# Redesigning an antibody against a heavy-metal-associated domain

The target is a heavy-metal-associated domain-containing protein from Gemmatimonadota.

Target sequence: METARLKIGGMTCGHCVETVEKVLQNQGGVRNATVHLDSGAADVEYDAGSIAPEQLIAAVEAEGYTAAIGGNSAGGAR

Starting antibody Fv, numbered sequentially along each chain: VH: EVQLQQSGAELVKAGASVKLSCPASGLTDTFSSSHWVKQRPEQGLEWIGRIDLETGKTKFDPKFQGKATITADTSSNTAYLQLSSLTSEDTAVYYCARQDYLGLHYWGQGTTLTVSS VL: DIQMTQSSSSFSVSLGDRVTITCKATEDIKKYLAWYQQKPGSAPRLLISGASKLETGVPSRFSGSGSGKDYTLSITSLQTEDVATYYCQQLYGETMTFGGGTKLEIK

A model of the two together, with the target as the first chain:
């Protein structure tokens, strides 16, 4: 399991937060998705053998938001 | 320090259009949205709509669809409200506000619009 | 769209009173509710966000509570500077509607 942090734009309402969480959690290979409205970010635990971060971004963008890979420490997630 | 310095009072004839501005200073968060709120004399607050400053997407209360247009210029950190086909019902104070997290934390001083016949 | 109702448009109050202002939504807004104070001639001021979070600089005599469709703003030991109109706003839906307002007036 790996963790990706996504920066999400356009997420300004409670329904918006729930939509993004549901979309991410419904992707095959995602174990958990937590959306943080205060930082405009989502933390996603996923099976890298099943899904890539680019697919997570595409799922969020299909709902009308923007998404990008955000803040990793140098040398990746350890 | 965050400041929203709204444009000055407007006196405009019925049937015309008007564009109100809300330049902001002191904001560093690009994820905020800009909101416009109407308040008629001695009346409550009416939410007009918002623009997401990162995506440019807008949402409006259905009551203002076709009446109001919201735009922004990110280079000048300014939001705009345009009102078309003005009537006496558009006479009000118009506030701009910036959302921070779960509330409208920053408010302009309001712009008084008077629509004359 | 989600509508917000403040059942009382005004209250007559005395200094030192405990005042409770209510706000009801037409659907569950999951605590995505803000409270604002507005004095004549001034812009609204955010008091409470997330139904219960007291914003910085707001006196501790203010508090918010509620869940689902039903929310309250409470003021303990009312002061002269608390005489104002109070609005709720839901931020759950994409159209962020206000309640009609509740004005506090001194007896």
């Amino acid at each position: 399991m790996e963790t990706a942090r996504l920066k999400i734009g356009g997420m300004t309402c409670g329904h918006c937060v729930e939509t993004v969480e549901k979309v991410l959690q419904n992707q095959g290979g995602v174990r958990n998705a937590t959306v943080h409205l205060d930082s405009g970010a989502a933390d996603v635990e996923y099976d890298a053998g099943s899904i890539a971060p680019e697919q997570l971004i595409a799922a969020v963008e299909a709902e009308g938001y923007t998404a990008a890979i955000g803040g990793n420490s140098a040398g990746g997630a350890r | 320090e965050v400041q929203l310095q709204q444009s000055g009072a407007e006196l405009v004839k019925a049937g015309a259009s008007v564009k109100l501005s809300c330049p902001a200073s002191g904001l560093t968060d690009t994820f905020s949205s800009s909101h416009w709120v109407k308040q008629r004399p001695e009346q409550g607050l009416e939410w007009i709509g918002r623009i997401d400053l990162e995506t440019g997407k807008t949402k409006f209360d259905p009551k203002f669809q076709g009446k109001a247009t919201i735009t922004a210029d990110t280079s000048s950190n300014t939001a705009y409200l345009q009102l078309s086909s003005l009537t006496s019902e558009d006479t009000a104070v118009y506030y701009c506000a910036r959302q921070d997290y779960l509330g409208l934390h920053y408010w302009g001083q309001g712009t008084t619009l008077t629509v004359s016949s | 769209d989600i509508q917000m109702t403040q059942s009382s448009s005004s209250f007559s109050v005395s200094l030192g009173d405990r005042v409770t202002i209510t706000c009801k939504a037409t659907e569950d807004i999951k605590k995505y509710l803000a409270w604002y104070q507005q004095k004549p001639g001034s812009a609204p001021r955010l008091l409470i966000s997330g139904a219960s979070k007291l914003e910085t600089g707001v006196p501790s005599r203010f508090s918010g509570s509620g869940s689902g469709k039903d929310y309250t703003l409470s003021i303990t030991s009312l002061q002269t500077e608390d005489v104002a109109t109070y609005y709720c706003q839901q931020l759950y839906g994409e159209t962020m509607t206000f309640g009609g307002g509740t004005k506090l007036e001194i007896k």

Every structure and effect described here is a model's prediction, and none comes from a binding measurement.

## The light-chain loops and the target's G14 helix

Q: What do light Y32L and light G93Q do to the starting design?

A: They bring a large predicted loss. In the parent sequence, light Y32 in CDR-L1 rests on target G14, while light G93 in CDR-L3 grazes target C13. The variant has no reliable pose. Glycine leaves backbone exposed, which a flat ring may cover better than a branched leucine.

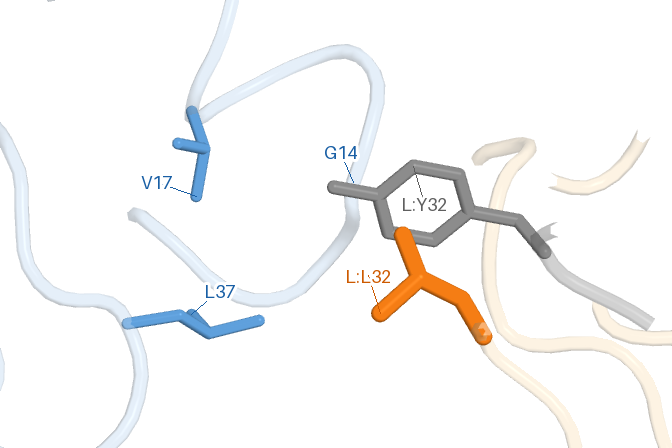
Light Y32L near target G14, V17 and L37, with the old side chain gray, the new one orange and target residues blue. Here and below, any dashes link polar atoms that lie close in one sampled model; the text goes by what most predictions agree on, which may be fewer bonds.

Q: How about heavy D52Y and K57R with light Y92P and G93E?

A: This variant is predicted to impair binding severely. Light Y92 normally hydrogen-bonds backbone to backbone with target G14 and H15, packs against both, and contacts and hydrogen-bonds to target E18. Heavy K57 bonds to the backbone of target G64, while heavy D52 and light G93 make marginal contact. No dependable pose emerges, perhaps because proline constrains CDR-L3.

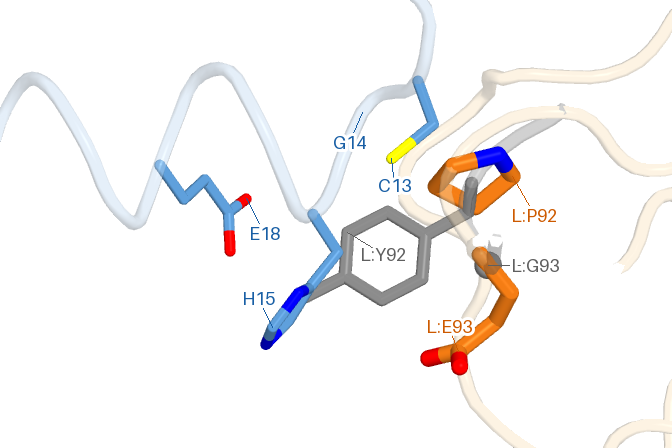
Light Y92P and G93E laid onto the parent sequence's pose, near target C13, G14, H15 and E18.

Q: What happens with heavy D52S and light Y92A?

A: The predicted loss is large, and the model cannot place the antibody with confidence. Heavy D52 only brushes target G10 and T12, so the likelier cause is light A92, which is too short to reach target E18 as tyrosine does.

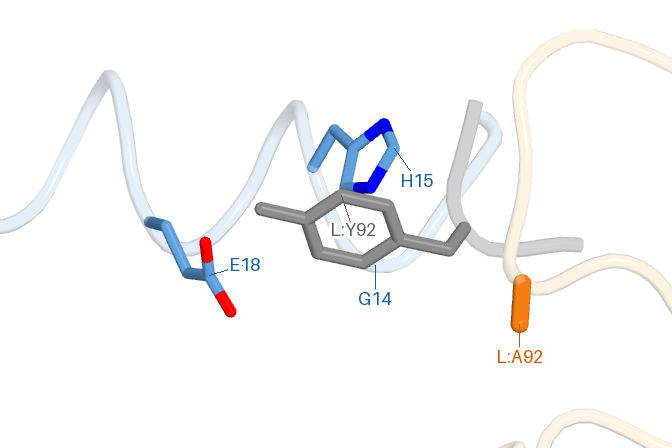
Light Y92A beside target G14, H15 and E18.

Q: And heavy S33N and L102F with light Y32R and G93L?

A: By the model, this variant is far less likely to bind. It alters the packing of heavy L102 on target L37 and light Y32 on target G14, and enlarges the residues skimming target T12 and C13. Crowding is plausible, but the pose is too uncertain to tell.

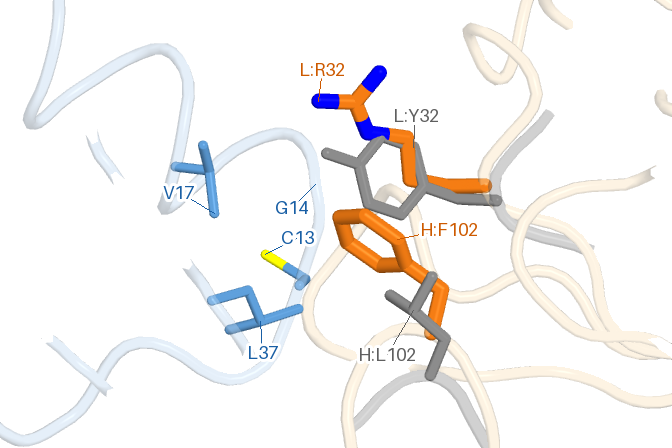
Light Y32R and heavy L102F near target C13, G14, V17 and L37.

Q: What follows from light Y32F and L91P?

A: The pair is predicted to diminish binding. Light F32 still covers target G14 and adds target L37, and light P91 keeps the backbone hydrogen bond to G14. However, light M96 loses its packing on target C13, possibly because proline subtly reshapes CDR-L3.

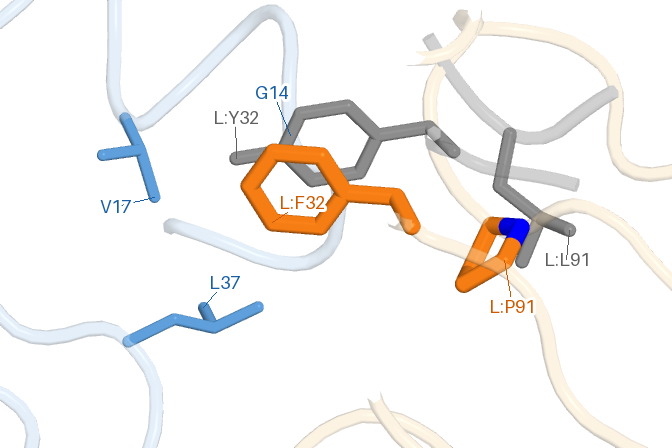
Light Y32F and L91P near target G14, V17 and L37.

## CDR-H1, CDR-H2 and the light-chain contacts

Q: How do heavy F31Y and R50A fare alongside light Y32L and Y92R?

A: They are predicted to be very damaging. Heavy F31 lies loosely along target K7, I8 and G9, and heavy R50 hydrogen-bonds to target T12, which an alanine side chain cannot do. With both light-chain tyrosines over target G14 also replaced, no trustworthy pose remains.

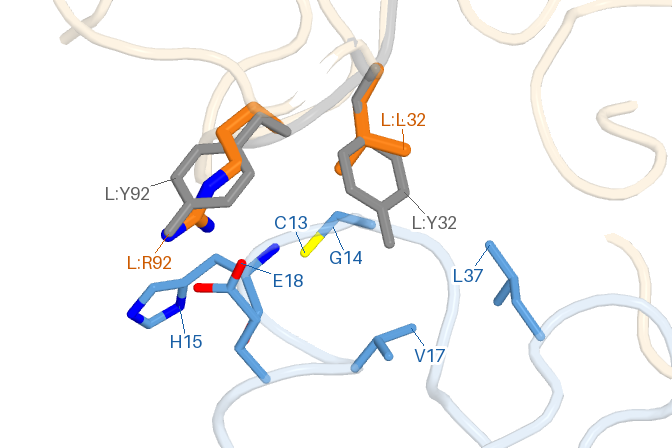
Light Y92R and Y32L laid onto the parent sequence's pose, near target C13, G14, H15, V17, E18 and L37.

Q: What about heavy F31W, R50S and E54D with light Y92H?

A: The model predicts a large loss and settles on no pose. Heavy F31 and E54 have only glancing contacts, so suspicion falls on heavy S50 and light H92. Both are shorter than the residues that hydrogen-bond to target T12 and E18.

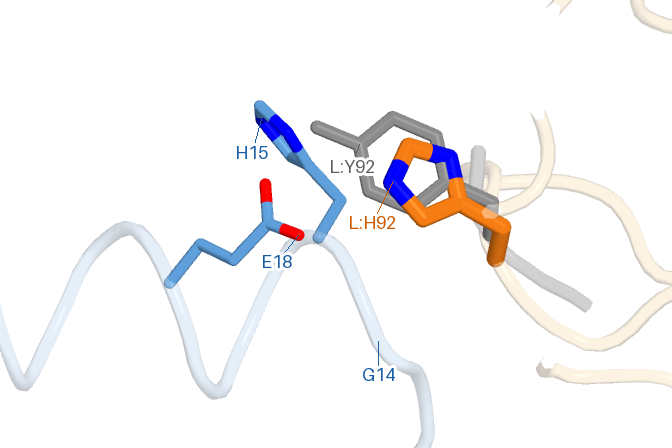
Light Y92H beside target G14, H15 and E18.

Q: What if light Y92H is paired with heavy T55Y?

A: Binding is predicted to be sharply diminished, again without a reliable pose. Histidine may fall short of target E18. Alternatively, tyrosine may be too bulky where heavy T55 skims target G9, G10 and T66.

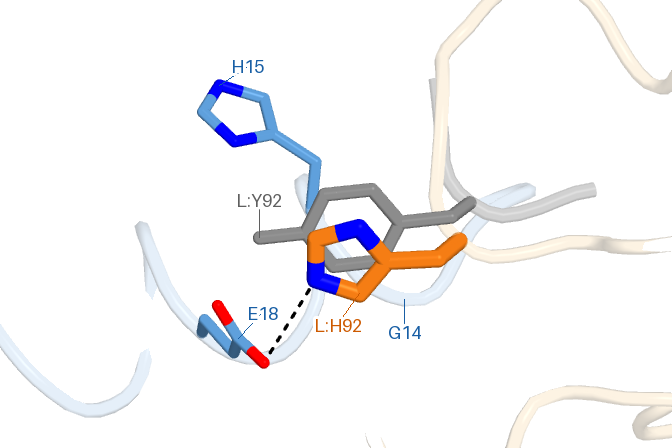
Light Y92H in this variant, with target G14, H15 and E18.

Q: What is the effect of heavy T55V and light Y32H?

A: It is a large predicted loss, and the pose becomes uncertain. Valine preserves threonine's shape near target G9, G10 and T66 but lacks its hydroxyl. Histidine offers target G14 a smaller, more polar ring. Either could be responsible.

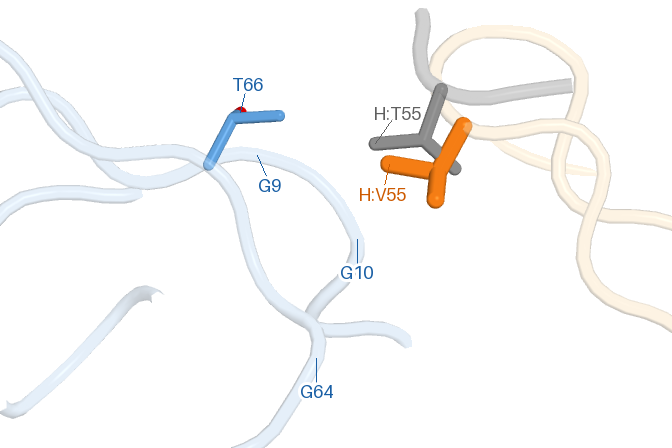
Heavy T55V near target G9, G10, G64 and T66.

Q: Where do heavy F31T, T55K and K57Y with light Y32Q lead?

A: The variant is much less likely to bind, by the model. It removes the rings beside target K7 to G9 and target G14, along with the lysine bonded to target G64, and lengthens heavy 55. Without a credible pose, these effects cannot be separated.

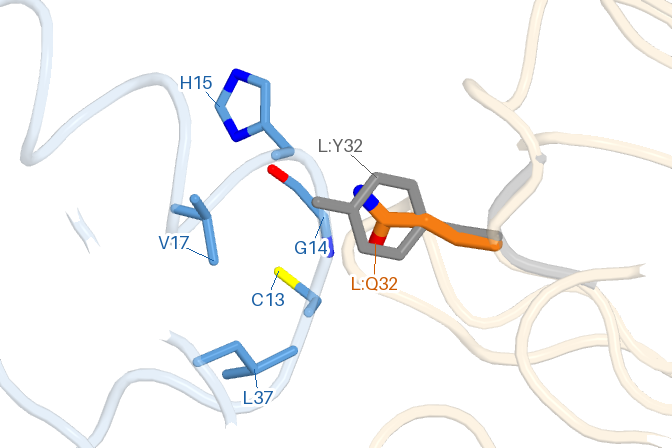
Light Y32Q laid onto the parent sequence's pose, near target C13, G14, H15, V17 and L37.

## CDR-H3, the target's L37 and D38, and the surrounding loops

Q: What do heavy S32N and Y101G do?

A: They are predicted to improve binding, and this variant becomes the parent sequence. Heavy 32 has no steady target contact either way. Heavy Y101 packs against target L37 and D38, whereas glycine hardly reaches them, and light Y32 now picks up L37. Removing the bulky ring may let the light chain settle closer.

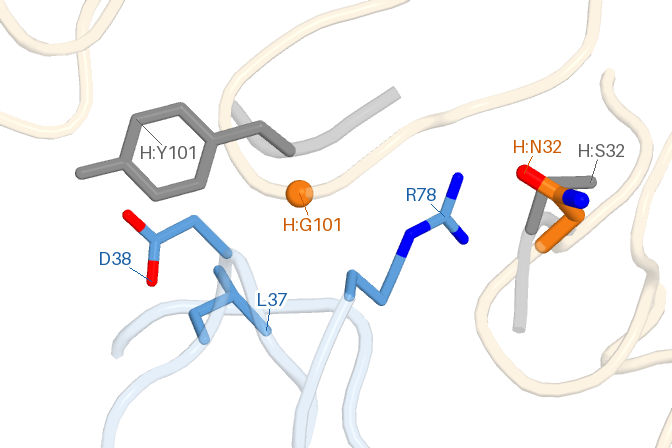
Heavy Y101G and S32N, with target L37, D38 and R78.

Q: From there, what about heavy G101W and light Y92L?

A: The pair is predicted to be strongly damaging, with no dependable pose. Tryptophan puts bulk back beside target L37 and D38, and leucine has no polar group to offer target E18. Both may contribute.

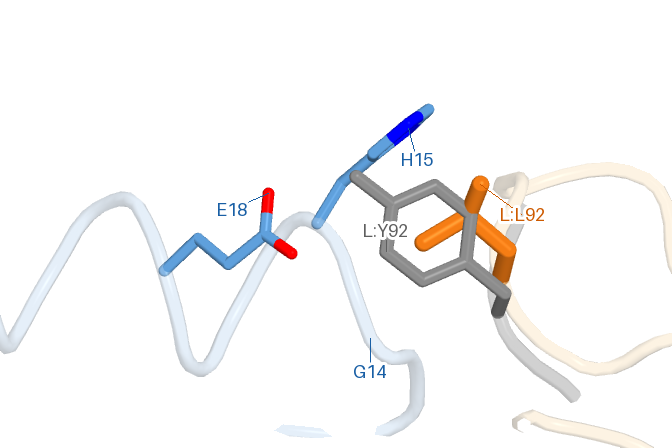
Light Y92L beside target G14, H15 and E18.

Q: How do heavy T30D, E54A and L102E with light G93S perform?

A: Together they give a predicted gain and are carried forward. Heavy A54 packs on target G9, which glutamate only grazed, suggesting that a small side chain suits this spot. Heavy E102 keeps contact with target L37 and adds target D38, despite their like charges. Light K53 gains a salt bridge to D38, which may offset that repulsion, and light E94 now packs on target C13. Heavy D30 makes no steady contact, and light S93 still just brushes C13.

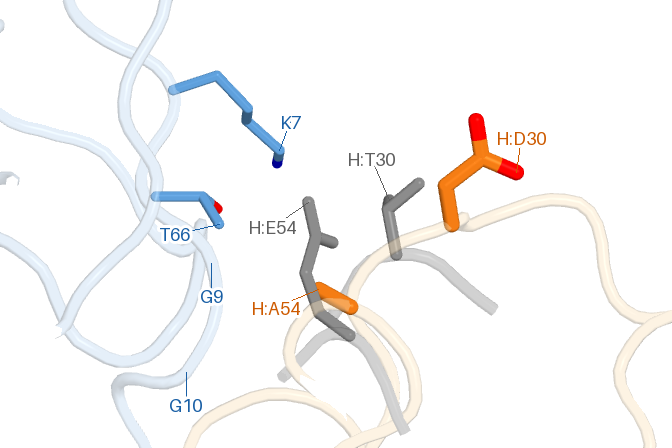
Heavy E54A and T30D, with target K7, G9, G10 and T66.

Q: What comes of heavy H105T and light M96H?

A: They are predicted to be tolerated, with little change, so the parent sequence stays. Heavy 105 has no lasting target contact in either form. Light H96 keeps methionine's packing on target T12, but both it and light E94 lose target C13. Those contacts seem dispensable here.

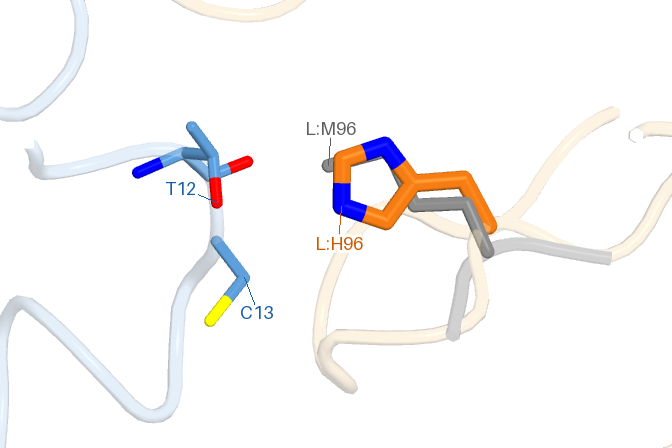
Light M96H beside target T12 and C13.

Q: And heavy E102Y with light Y32F and S93E?

A: This combination is predicted to impair binding. Heavy Y102 removes the like-charge pairing with target D38 and hydrogen-bonds to the backbone of target L37. Yet light F32 loses L37, light K53 its salt bridge to D38, heavy Q99 its packing on target T12, and light E94 its contact with target C13, which light 93 still only grazes. The local benefit apparently costs fit elsewhere.

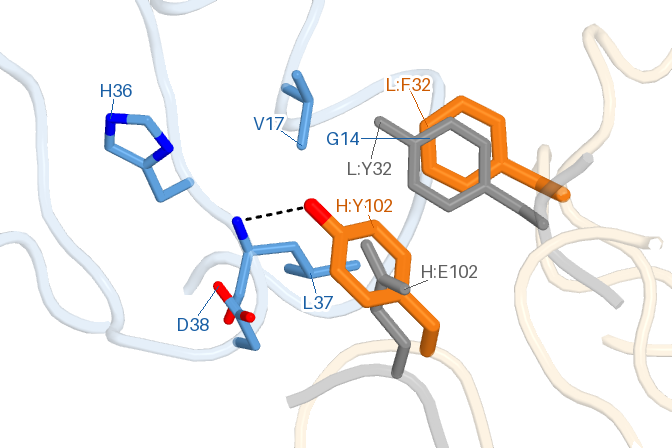
Heavy E102Y and light Y32F near target G14, V17, H36, L37 and D38.

## Around the target's G10 to C13 loop

Q: What happens with heavy R50I and D52Y plus light K30P and S93N?

A: A large loss is predicted. Heavy I50 still packs on target T12 but gives up the hydrogen bond, and light P30 forfeits the salt bridge to target E18. Heavy Y52 touches target G10 less than aspartate does, and light N93 merely skims target C13 and H15. The heavy A54, light K53 and light E94 contacts also go. The missing polar bonds probably account for part of the loss.

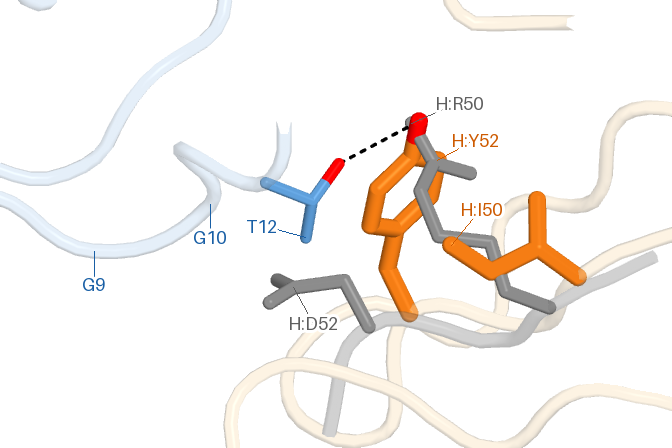
Heavy D52Y and R50I near target G9, G10 and T12.

Q: What do heavy S33A and D52S do?

A: They are predicted to boost binding and join the parent sequence. Heavy 33 still grazes target T12, while heavy 52 eases off target G10. The light K53 salt bridge and light M96's packing on target C13 disappear, so the contacts do not explain the gain. The result does point to light Y92A as the problem in the earlier variant carrying heavy D52S.

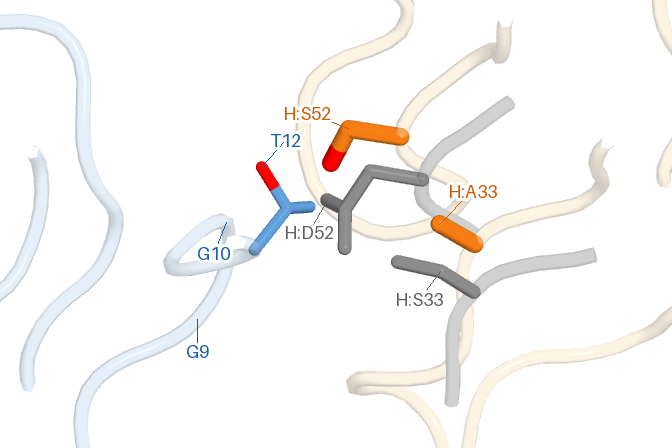
Heavy D52S and S33A near target G9, G10 and T12.

Q: How does heavy N32Y fare with light Y92K and M96T?

A: The variant is predicted to be advantageous and is kept. Light K92 retains the backbone bonds to target G14 and H15 and the packing on G14, and turns the hydrogen bond with target E18 into a salt bridge. Light E94 takes over packing on target H15. Light T96 lets go of target T12, and heavy 32 remains without steady contact. Charge pairing may drive the gain, though arginine at light 92 appeared in a losing variant that also removed heavy R50 and light Y32.

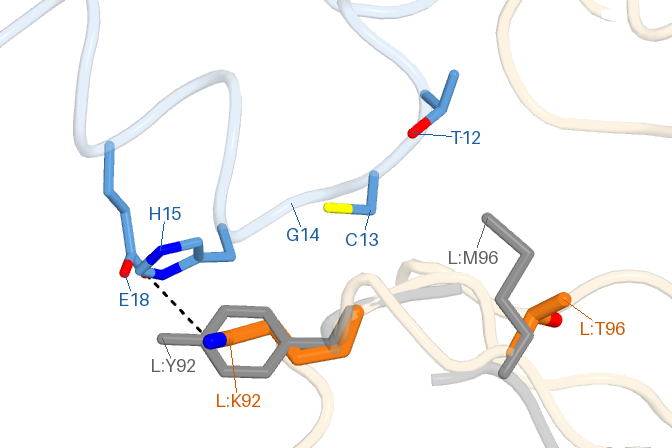
Light Y92K and M96T near target T12, C13, G14, H15 and E18.

## The whole interface

That last variant is the best overall, with a confidently modelled interface and a large predicted gain over the start. It carries heavy T30D, S32Y, S33A, D52S, E54A, Y101G and L102E, and light Y92K, G93S and M96T.

Final sequence: VH: EVQLQQSGAELVKAGASVKLSCPASGLTDDFYASHWVKQRPEQGLEWIGRISLATGKTKFDPKFQGKATITADTSSNTAYLQLSSLTSEDTAVYYCARQDGEGLHYWGQGTTLTVSS VL: DIQMTQSSSSFSVSLGDRVTITCKATEDIKKYLAWYQQKPGSAPRLLISGASKLETGVPSRFSGSGSGKDYTLSITSLQTEDVATYYCQQLKSETTTFGGGTKLEIK

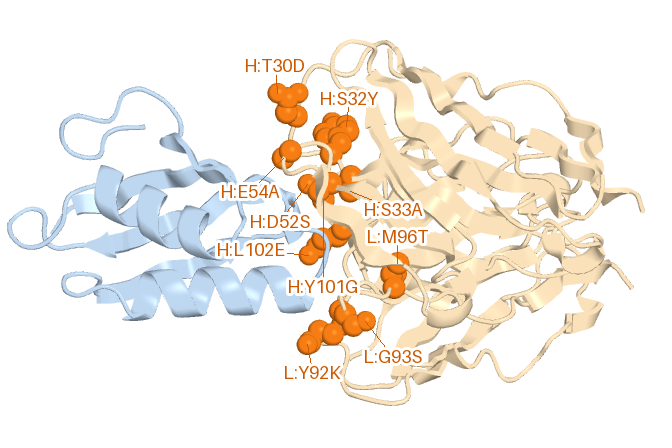
The final complex, with the target pale blue, the antibody pale orange and side chains that differ from the start as orange spheres.

Because replacements always come in groups, individual preferences are inferences. At the target's G14 helix, the predictions favor backbone hydrogen bonds from light 91 and 92, tyrosine at light 32 over target G14 and L37, and lysines at light 30 and 92 facing target E18. Tyrosine also serves at light 92, and light E94 packs on target C13 and H15.

On the heavy side, they favor keeping R50 and Q99 hydrogen-bonded to target T12, K57 bonded to the backbone of target G64, and F31 along target K7 to G9. Small residues suit heavy 33, 52, 54 and 101, and glutamate is accommodated at heavy 102 despite target D38.

The predictions argue against replacing light Y32 or heavy R50, placing short or nonpolar side chains at light 92, putting proline at these light-chain contacts, and adding bulk at heavy 52, heavy 101 or, beyond serine, light 93.